The target was a TfoX N-terminal domain-containing protein from Actinomycetes.

Target sequence: MNARDELVERLREHLAEEPVTREISMFGGRALMVNEKMAVCALKDGDLLVRVDAGEHDDLLRRPGAEQAEMGAGREMGPGWIAVAGESIGRDEELVFWLEKALEYNRAVTRT

Starting binder: RRRRRREARRRIRAQIARLVAKNPRLLLAVEDALETFLGLLYRNGIPIDEDDDELYEIEVDGVSGDYTPAEGELFLEEVRAERRRLAQ

Predicted structure:
């Protein structure tokens, strides 16, 4: 089982009580959708992609393993898109922190 | 070249039709995911390159197909078009 698939299993366990509507595979990653909007994604290399509130972006980037998610060749995806190194979320407490940030964003944008 | 694009569009439309038949709301999730993953292609080791012929799975609720990155962009265009058609 590769690092991406191991991360997906961890995500399923920690999101079991959330209204995950489906999972989608695309281009080597696996996204877990809450209310038909991406909450988190396990990336091909085992890193975690999260979407967070744009106002918290700069503060969250200071955390271990966090970096701006990129679109290509150094282009950034913009505020609120953070890639978290798999090595920095080996402990469940670290993973849960990021999941709660992603779920806060997801609930804020899907409850309208 | 035109033939390959036309064939890809046919495969994309067939997959979209299968998704709509299961649940039209799946297109909301697919659109959001496509926008996300197309933005991440090179981070996952997939360069943004029109000539990249490597195939990647797009799978939603057991409905799957294999596409190049450029075909993924076409997929997103087709999803948007179908959503507009369904919203009329």
């Amino acid at each position: 089982m590769n690092a991406r698939d191991e991360l997906v299993e961890r995500l399923r366990e920690h999101l079991a009580e959330e209204p995950v509507t489906r999972e989608i595979s695309m281009f080597g990653g696996r996204a877990l959708m809450v209310n038909e909007k991406m909450a988190v994604c396990a990336l091909k290399d085992g890193d975690l992609l999260v979407r967070v509130d744009a106002g918290e972006h700069d503060d969250l980037l200071r955390r271990p393993g966090a970096e701006q998610a990129e679109m290509g060749a150094g282009r950034e995806m913009g505020p609120g898109w953070i890639a978290v190194a798999g090595e920095s979320i080996g402990r469940d407490e670290e993973l849960v922190f990021w999941l709660e940030k992603a779920l806060e964003y997801n609930r804020a944008v899907t409850r309208t | 070249r035109r033939r390959r694009r036309r064939e890809a569009r046919r495969r994309i439309r067939a997959q979209i039709a299968r998704l709509v038949a299961k649940n039209p709301r799946l297109l909301l999730a697919v659109e959001d995911a496509l926008e996300t993953f197309l933005g991440l292609l090179y981070r996952n080791g997939i360069p943004i390159d029109e000539d990249d012929d490597e195939l990647y799975e797009i799978e939603v609720d057991g409905v799957s197909g294999d596409y190049t990155p450029a075909e993924g962009e076409l997929f997103l265009e087709e999803v948007r078009a179908e959503r507009r058609r369904l919203a009329q």

All structures and effects on binding described here came from computation, and none was measured experimentally.

The first round combined T36V and N44S in the binder's second helix, and the design ranked about level with the start. Valine, close to threonine in shape, lay against the same target residues, Met38 and Trp81, while position 44 made no lasting contact with either side chain. The starting design remained the current lead.

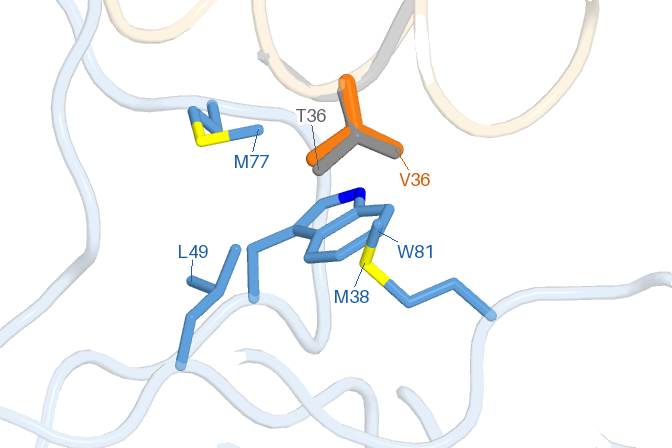
T36V is shown with target Met38, Leu49, Met77 and Trp81, with the old side chain gray, the new one orange and the target's residues blue. Throughout, dashed lines are the polar contacts of just the one model drawn; the discussion ignores those that don't recur across predictions.

T68V, in a binder loop, left predicted binding essentially unchanged. Threonine and valine both only grazed target Phe27. Binder Tyr56 picked up a contact with target Gly28 and a hydrogen bond to target Lys44, but these brought no evident benefit, and the change was dropped.

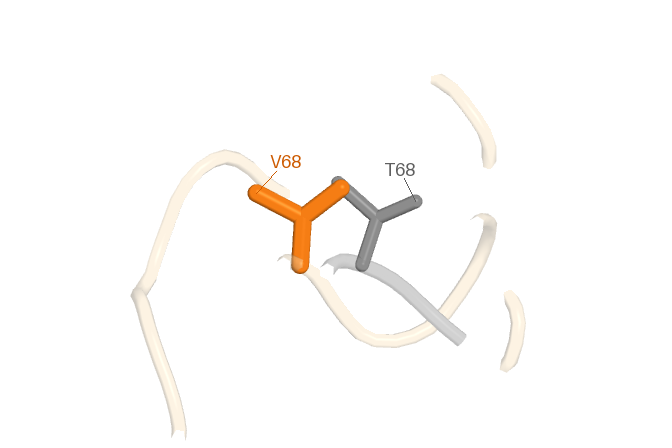
T68V is shown with no target residue near enough to be drawn.

With F37M, in the second helix, the ranking held steady. Phenylalanine had touched target Met26, Phe27 and Cys41, whereas methionine reached only Met26. A flexible hydrophobic side chain could apparently stand in for the ring, but the current lead kept its phenylalanine.

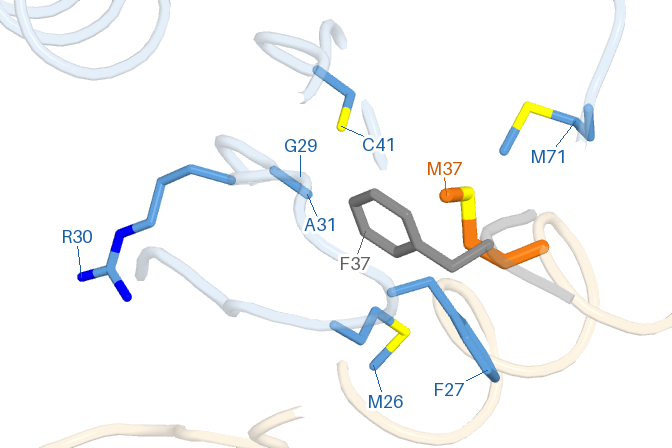
F37M is shown among target residues including Met26, Phe27, Cys41 and Met71.

Pairing A29S in the second helix with V60F in the binder's first strand caused a large predicted loss. Serine kept alanine's contacts with target Met33 and Glu36 and hydrogen-bonded to the latter, but no longer touched target Arg22. Phenylalanine reached Arg22 in addition to valine's partner, target Ile24. A polar group beside methionine or an oversized ring could each have been costly, and the round did not separate them. Both changes were discarded.

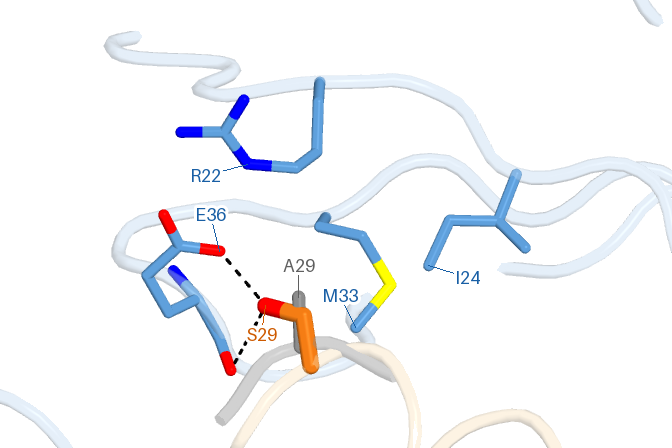
A29S is shown with target Arg22, Ile24, Met33 and Glu36.

G39D made no appreciable difference to the ranking and was not kept. Neither glycine nor aspartate at this second-helix position engaged the target consistently, which probably explains why the added charge was tolerated.

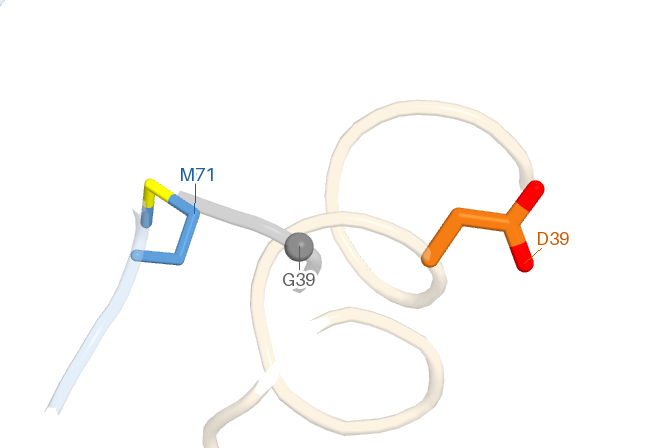
G39D is shown near target Met71.

The next round placed L40P in the same helix and produced a predicted gain. Proline rested against Met77 in a target loop, as leucine had. Around it, binder Arg43 gained a hydrogen bond to the Met77 backbone, binder Asp32 met target Met33, and binder Phe37 exchanged target Cys41 for Leu49. Proline often disrupts helices, but here its compact ring or its effect on the backbone may have let neighbouring residues settle closer to the target. This design became the current lead.

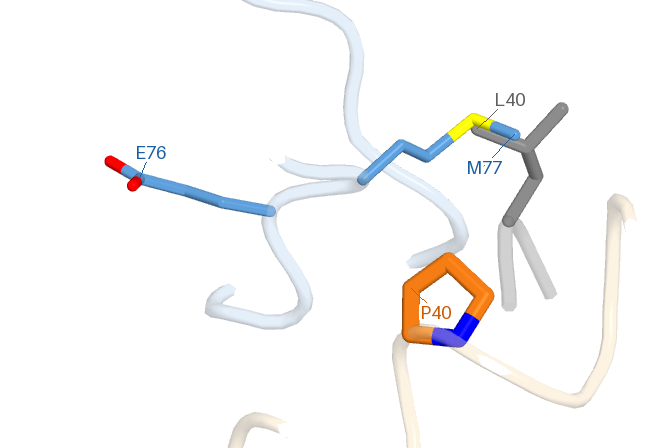
L40P is shown with target Glu76 and Met77, with the old binder laid onto the new pose.

D32E, also in the second helix, ranked lower than the current lead. Glutamate preserved the salt bridge to target Lys37 and the contact with target Met33, but lost aspartate's hydrogen bond to the backbone of target Met38. A hydrogen bond from binder Asn44 to the backbone of target Glu76 also disappeared. The extra methylene probably put the carboxylate out of position for Met38, suggesting that length mattered even when charge was conserved. Aspartate stayed.

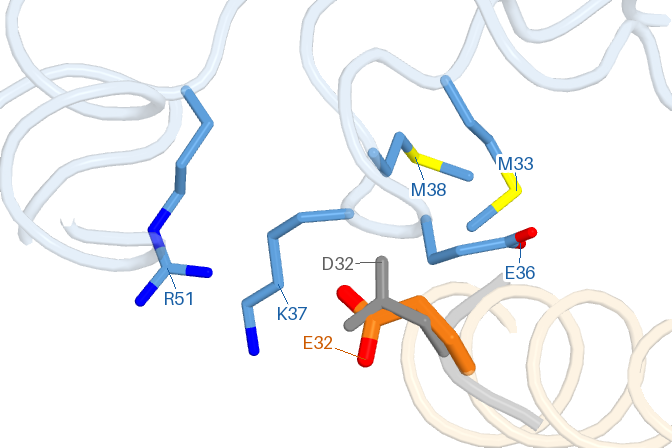
D32E is shown with target Met33, Glu36, Lys37, Met38 and Arg51.

A predicted loss followed L34K, and the change was rejected. Leucine at this helical position had leaned on target Met26, while lysine found no stable partner, and the binder shifted. Binder Ala33 also lost Met26, and binder Thr36 moved from target Trp81 to Cys41 and Leu49. A charged side chain seemed poorly suited to the nonpolar surface around the methionine.

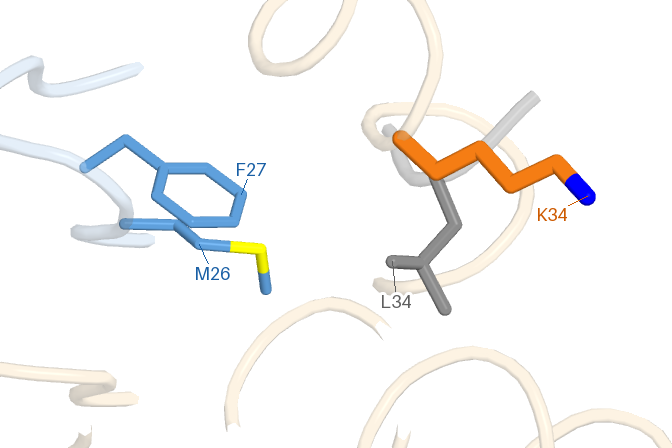
L34K is shown with target Met26 and Phe27.

L26Y and T36V together ranked higher, and both were carried into the current lead. Each of these helical positions kept its target partners, Arg22 for position 26 and Met38 and Trp81 for position 36. Binder Pro40 added contacts with target Met71 and Arg75, while binder Phe37 lost target Leu49. Tyrosine can stack against arginine, and valine suits nonpolar neighbours, but neither change was isolated here. T36V had brought no gain when paired with N44S in the starting design.

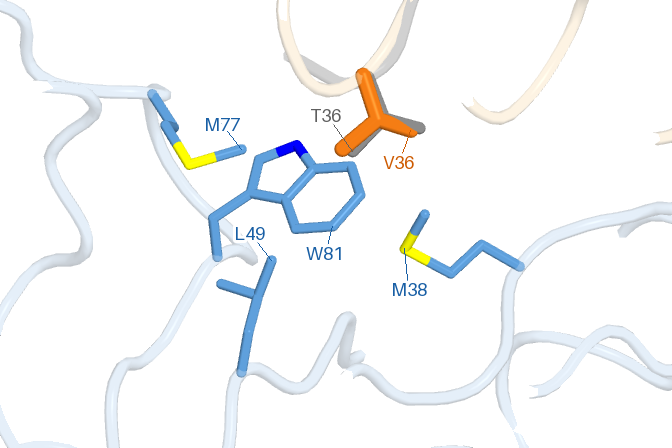
T36V is shown beside target Met38, Leu49, Met77 and Trp81.

The combination of R25P and L34I, both in the second helix, ranked far lower and was set aside. Proline still touched target Glu36 but could not reproduce arginine's salt bridge to it. Isoleucine maintained the contact with target Met26, and binder Pro40 lost target Arg75. Proline and the beta-branched isoleucine are both less favourable in a helix than the residues they replaced, so altered helix geometry may have contributed, though the responsible change remained unknown.

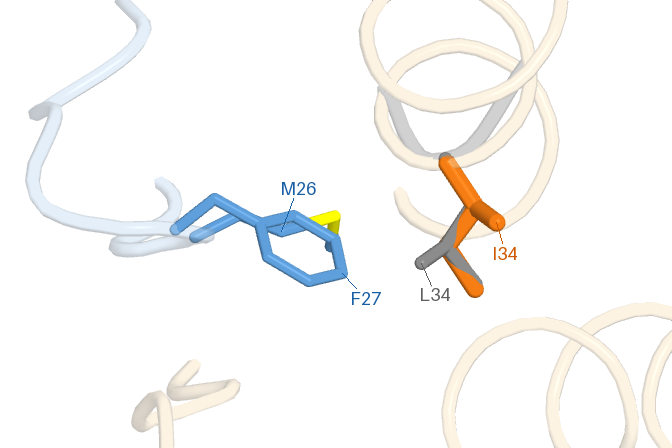
L34I is shown with target Met26 and Phe27.

P40F brought a predicted loss, so proline was retained. Phenylalanine touched the same target residues, Met71, Arg75 and Met77, although the distant salt bridge between binder Arg25 and target Glu36 disappeared. The local contacts did not explain the result. With proline now preferred to both leucine and phenylalanine, compactness or backbone shape appeared more useful here than hydrophobic bulk.

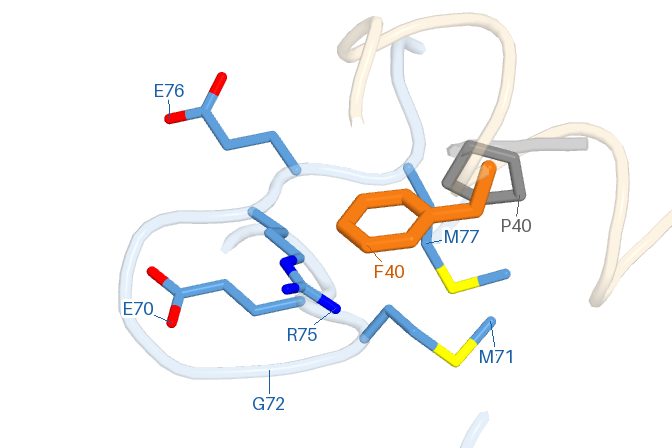
P40F is shown among target residues including Met71, Arg75, Glu76 and Met77.

In the binder's first strand, V60L gave a predicted gain and joined the current lead. Valine had by this stage touched target Arg22 and Ile24, whereas leucine touched only Ile24. The benefit therefore seemed to lie in the quality of the fit, with the longer aliphatic side chain perhaps nesting more closely against the isoleucine.

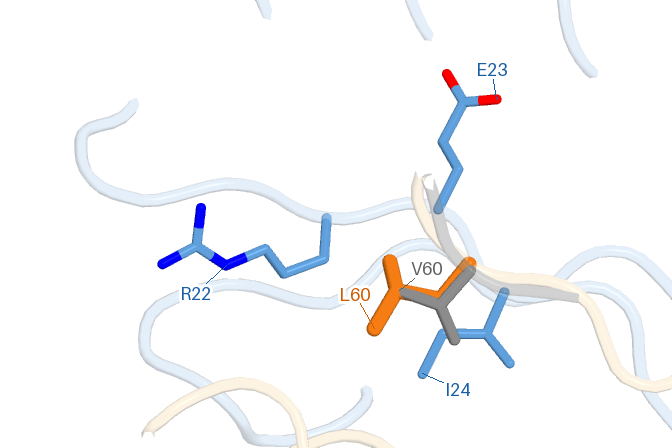
V60L is shown with target Arg22, Glu23 and Ile24.

At the same position, L60Y led to a large predicted loss. Tyrosine spread across target Arg22, Glu23 and Ile24 and hydrogen-bonded to target Glu36. The binder's helix gained contacts with Arg22 and Ile24, but its Arg25 and Leu28 stopped packing against Glu36, and its Ala29 lost target Met33. The ring may have forced the helix into a poorer seat, a reading consistent with the earlier loss involving V60F. Leucine was kept.

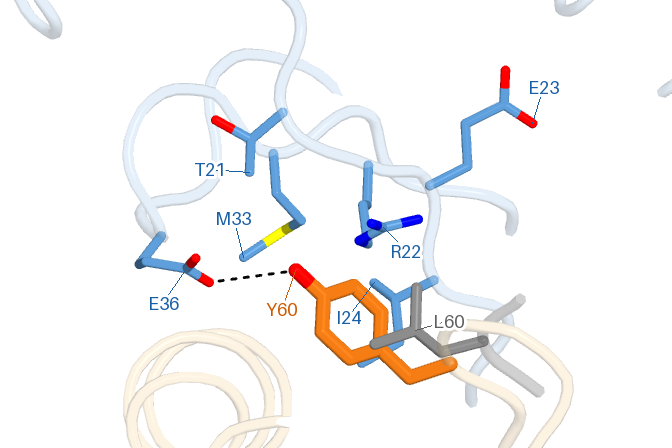
L60Y is shown among target residues including Arg22, Glu23, Ile24, Met33 and Glu36.

When Y56E and I58S were introduced into that strand, the design ranked far lower and was abandoned. Tyrosine had covered target Phe27 and isoleucine target Met26, and without them the binder could not be placed reliably on the target. Removing hydrophobic cover from these adjacent residues was a likely cause, although the share of each change could not be determined.

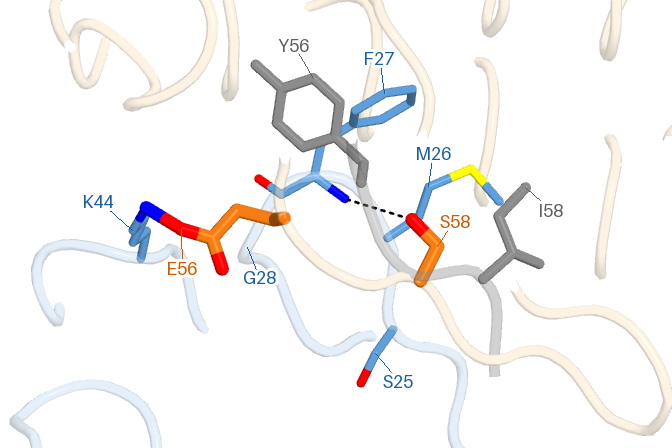
Y56E and I58S are shown with target Ser25, Met26, Phe27, Gly28 and Lys44.

Y56F with E59D registered a predicted loss, and neither was adopted. Phenylalanine kept target Phe27 and added Met26. Aspartate, like glutamate, made a backbone-to-backbone hydrogen bond with target Ser25 and a salt bridge with target Arg30. Elsewhere, binder Phe37 gained target Met38 and binder Ala33 lost target Met33. These contacts offered no clear explanation, though the shorter acid may have met Arg30 with less favourable geometry.

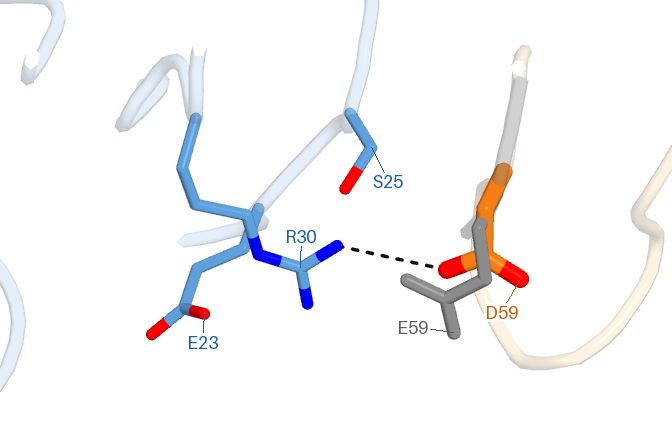
E59D is shown with target Glu23, Ser25 and Arg30.

Back in the second helix, Y26A ranked on a par with the current lead. Alanine scarcely reached target Arg22, against which tyrosine had rested, and binder Asp61 formed a salt bridge with that arginine. Either the ring contributed little or the new charge pair compensated for its removal. Tyrosine remained in place.

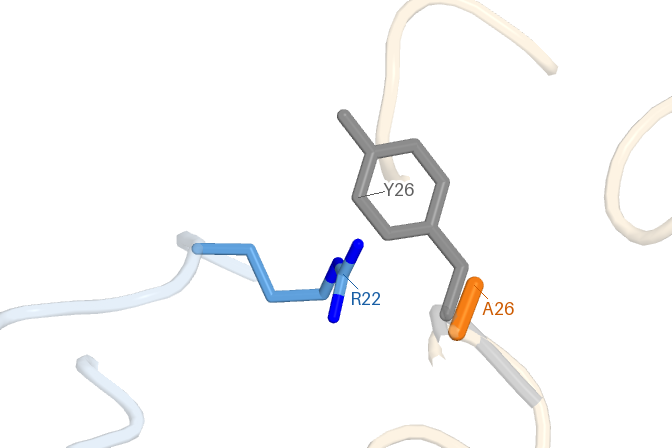
Y26A is shown with target Arg22.

R25D and Y56F together gave neither a predicted gain nor a loss, leaving the current lead as it was. Aspartate replaced the salt bridge to target Glu36 with a close approach of like charges, while phenylalanine again touched target Met26 and Phe27. Unless the two changes offset each other, both the salt bridge and the tyrosine hydroxyl were dispensable. That would point towards E59D in the earlier loss with Y56F, and away from the missing salt bridge in the loss with R25P.

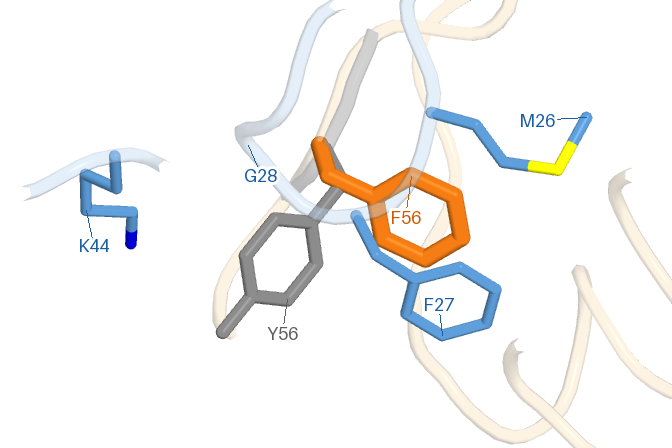
Y56F is shown with target Met26, Phe27, Gly28 and Lys44.

The design carrying F37D and L41Q in the second helix ranked lower and was not pursued. Phenylalanine had spanned target Met26, Phe27 and Met71, but aspartate retained only Phe27, and glutamine gave up leucine's contact with target Arg75. Since methionine had been tolerated at position 37, lost hydrophobic character was a more plausible cause than lost aromaticity, although L41Q may also have contributed.

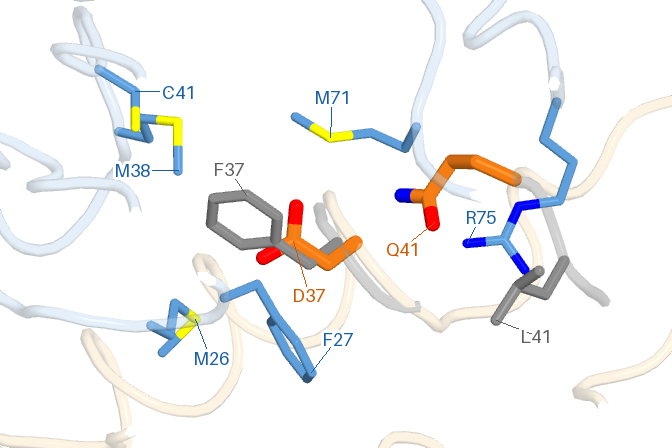
F37D and L41Q are shown among target residues including Met26, Phe27, Met71 and Arg75.

V36E in the helix and I58E in the strand resulted in a large predicted loss, and both were discarded. Valine had sat against target Met38 and Trp81, and isoleucine against target Met26. With the glutamates, no dependable model of the complex emerged. Burying charge against either nonpolar site would probably be expensive, and both rounds that replaced binder Ile58 ended this way, though each included another change.

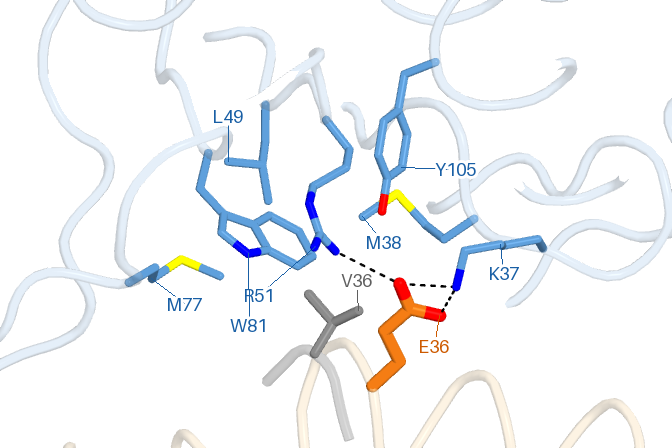
V36E is shown among target residues including Lys37, Met38, Leu49, Met77 and Trp81.

The best design overall was the one established by V60L. It carried L26Y, T36V, L40P and V60L, ranked far higher than the start, and had a confidently predicted interface.

Final binder: RRRRRREARRRIRAQIARLVAKNPRYLLAVEDALEVFLGPLYRNGIPIDEDDDELYEIELDGVSGDYTPAEGELFLEEVRAERRRLAQ

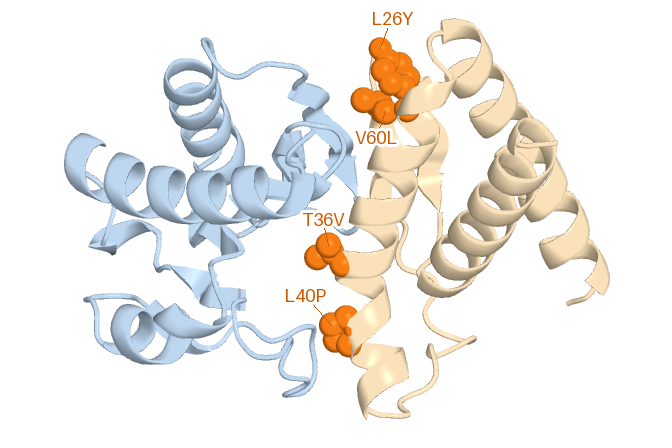
The whole final complex is shown with the target pale blue, the binder pale orange and the side chains that differ from the start as orange spheres.

Taken together, the predictions favoured a binder whose second helix and first strand covered the target's nonpolar surface. Around target Met26 and Phe27, this meant hydrophobic side chains at binder positions 34, 37, 56 and 58, with methionine acceptable at 37 and phenylalanine apparently so at 56. Binder Val36 sat against target Met38 and Trp81, and the small Ala29 and Ala33 against target Met33. Shape mattered too: proline was the best residue tried at binder position 40, beside target Met71 and Met77, and leucine the best at 60, against target Ile24.

Among the polar contacts, the predictions favoured binder Asp32, which reached both target Lys37 and the Met38 backbone, and, less certainly, binder Glu59, opposite target Ser25 and Arg30. Binder positions 26, 39, 44 and 68 tolerated the replacements tried. The changes to avoid were charged or strongly polar side chains on the hydrophobic face, aromatic rings at 40 and 60, a longer acid at 32, and the pairing of R25P with L34I.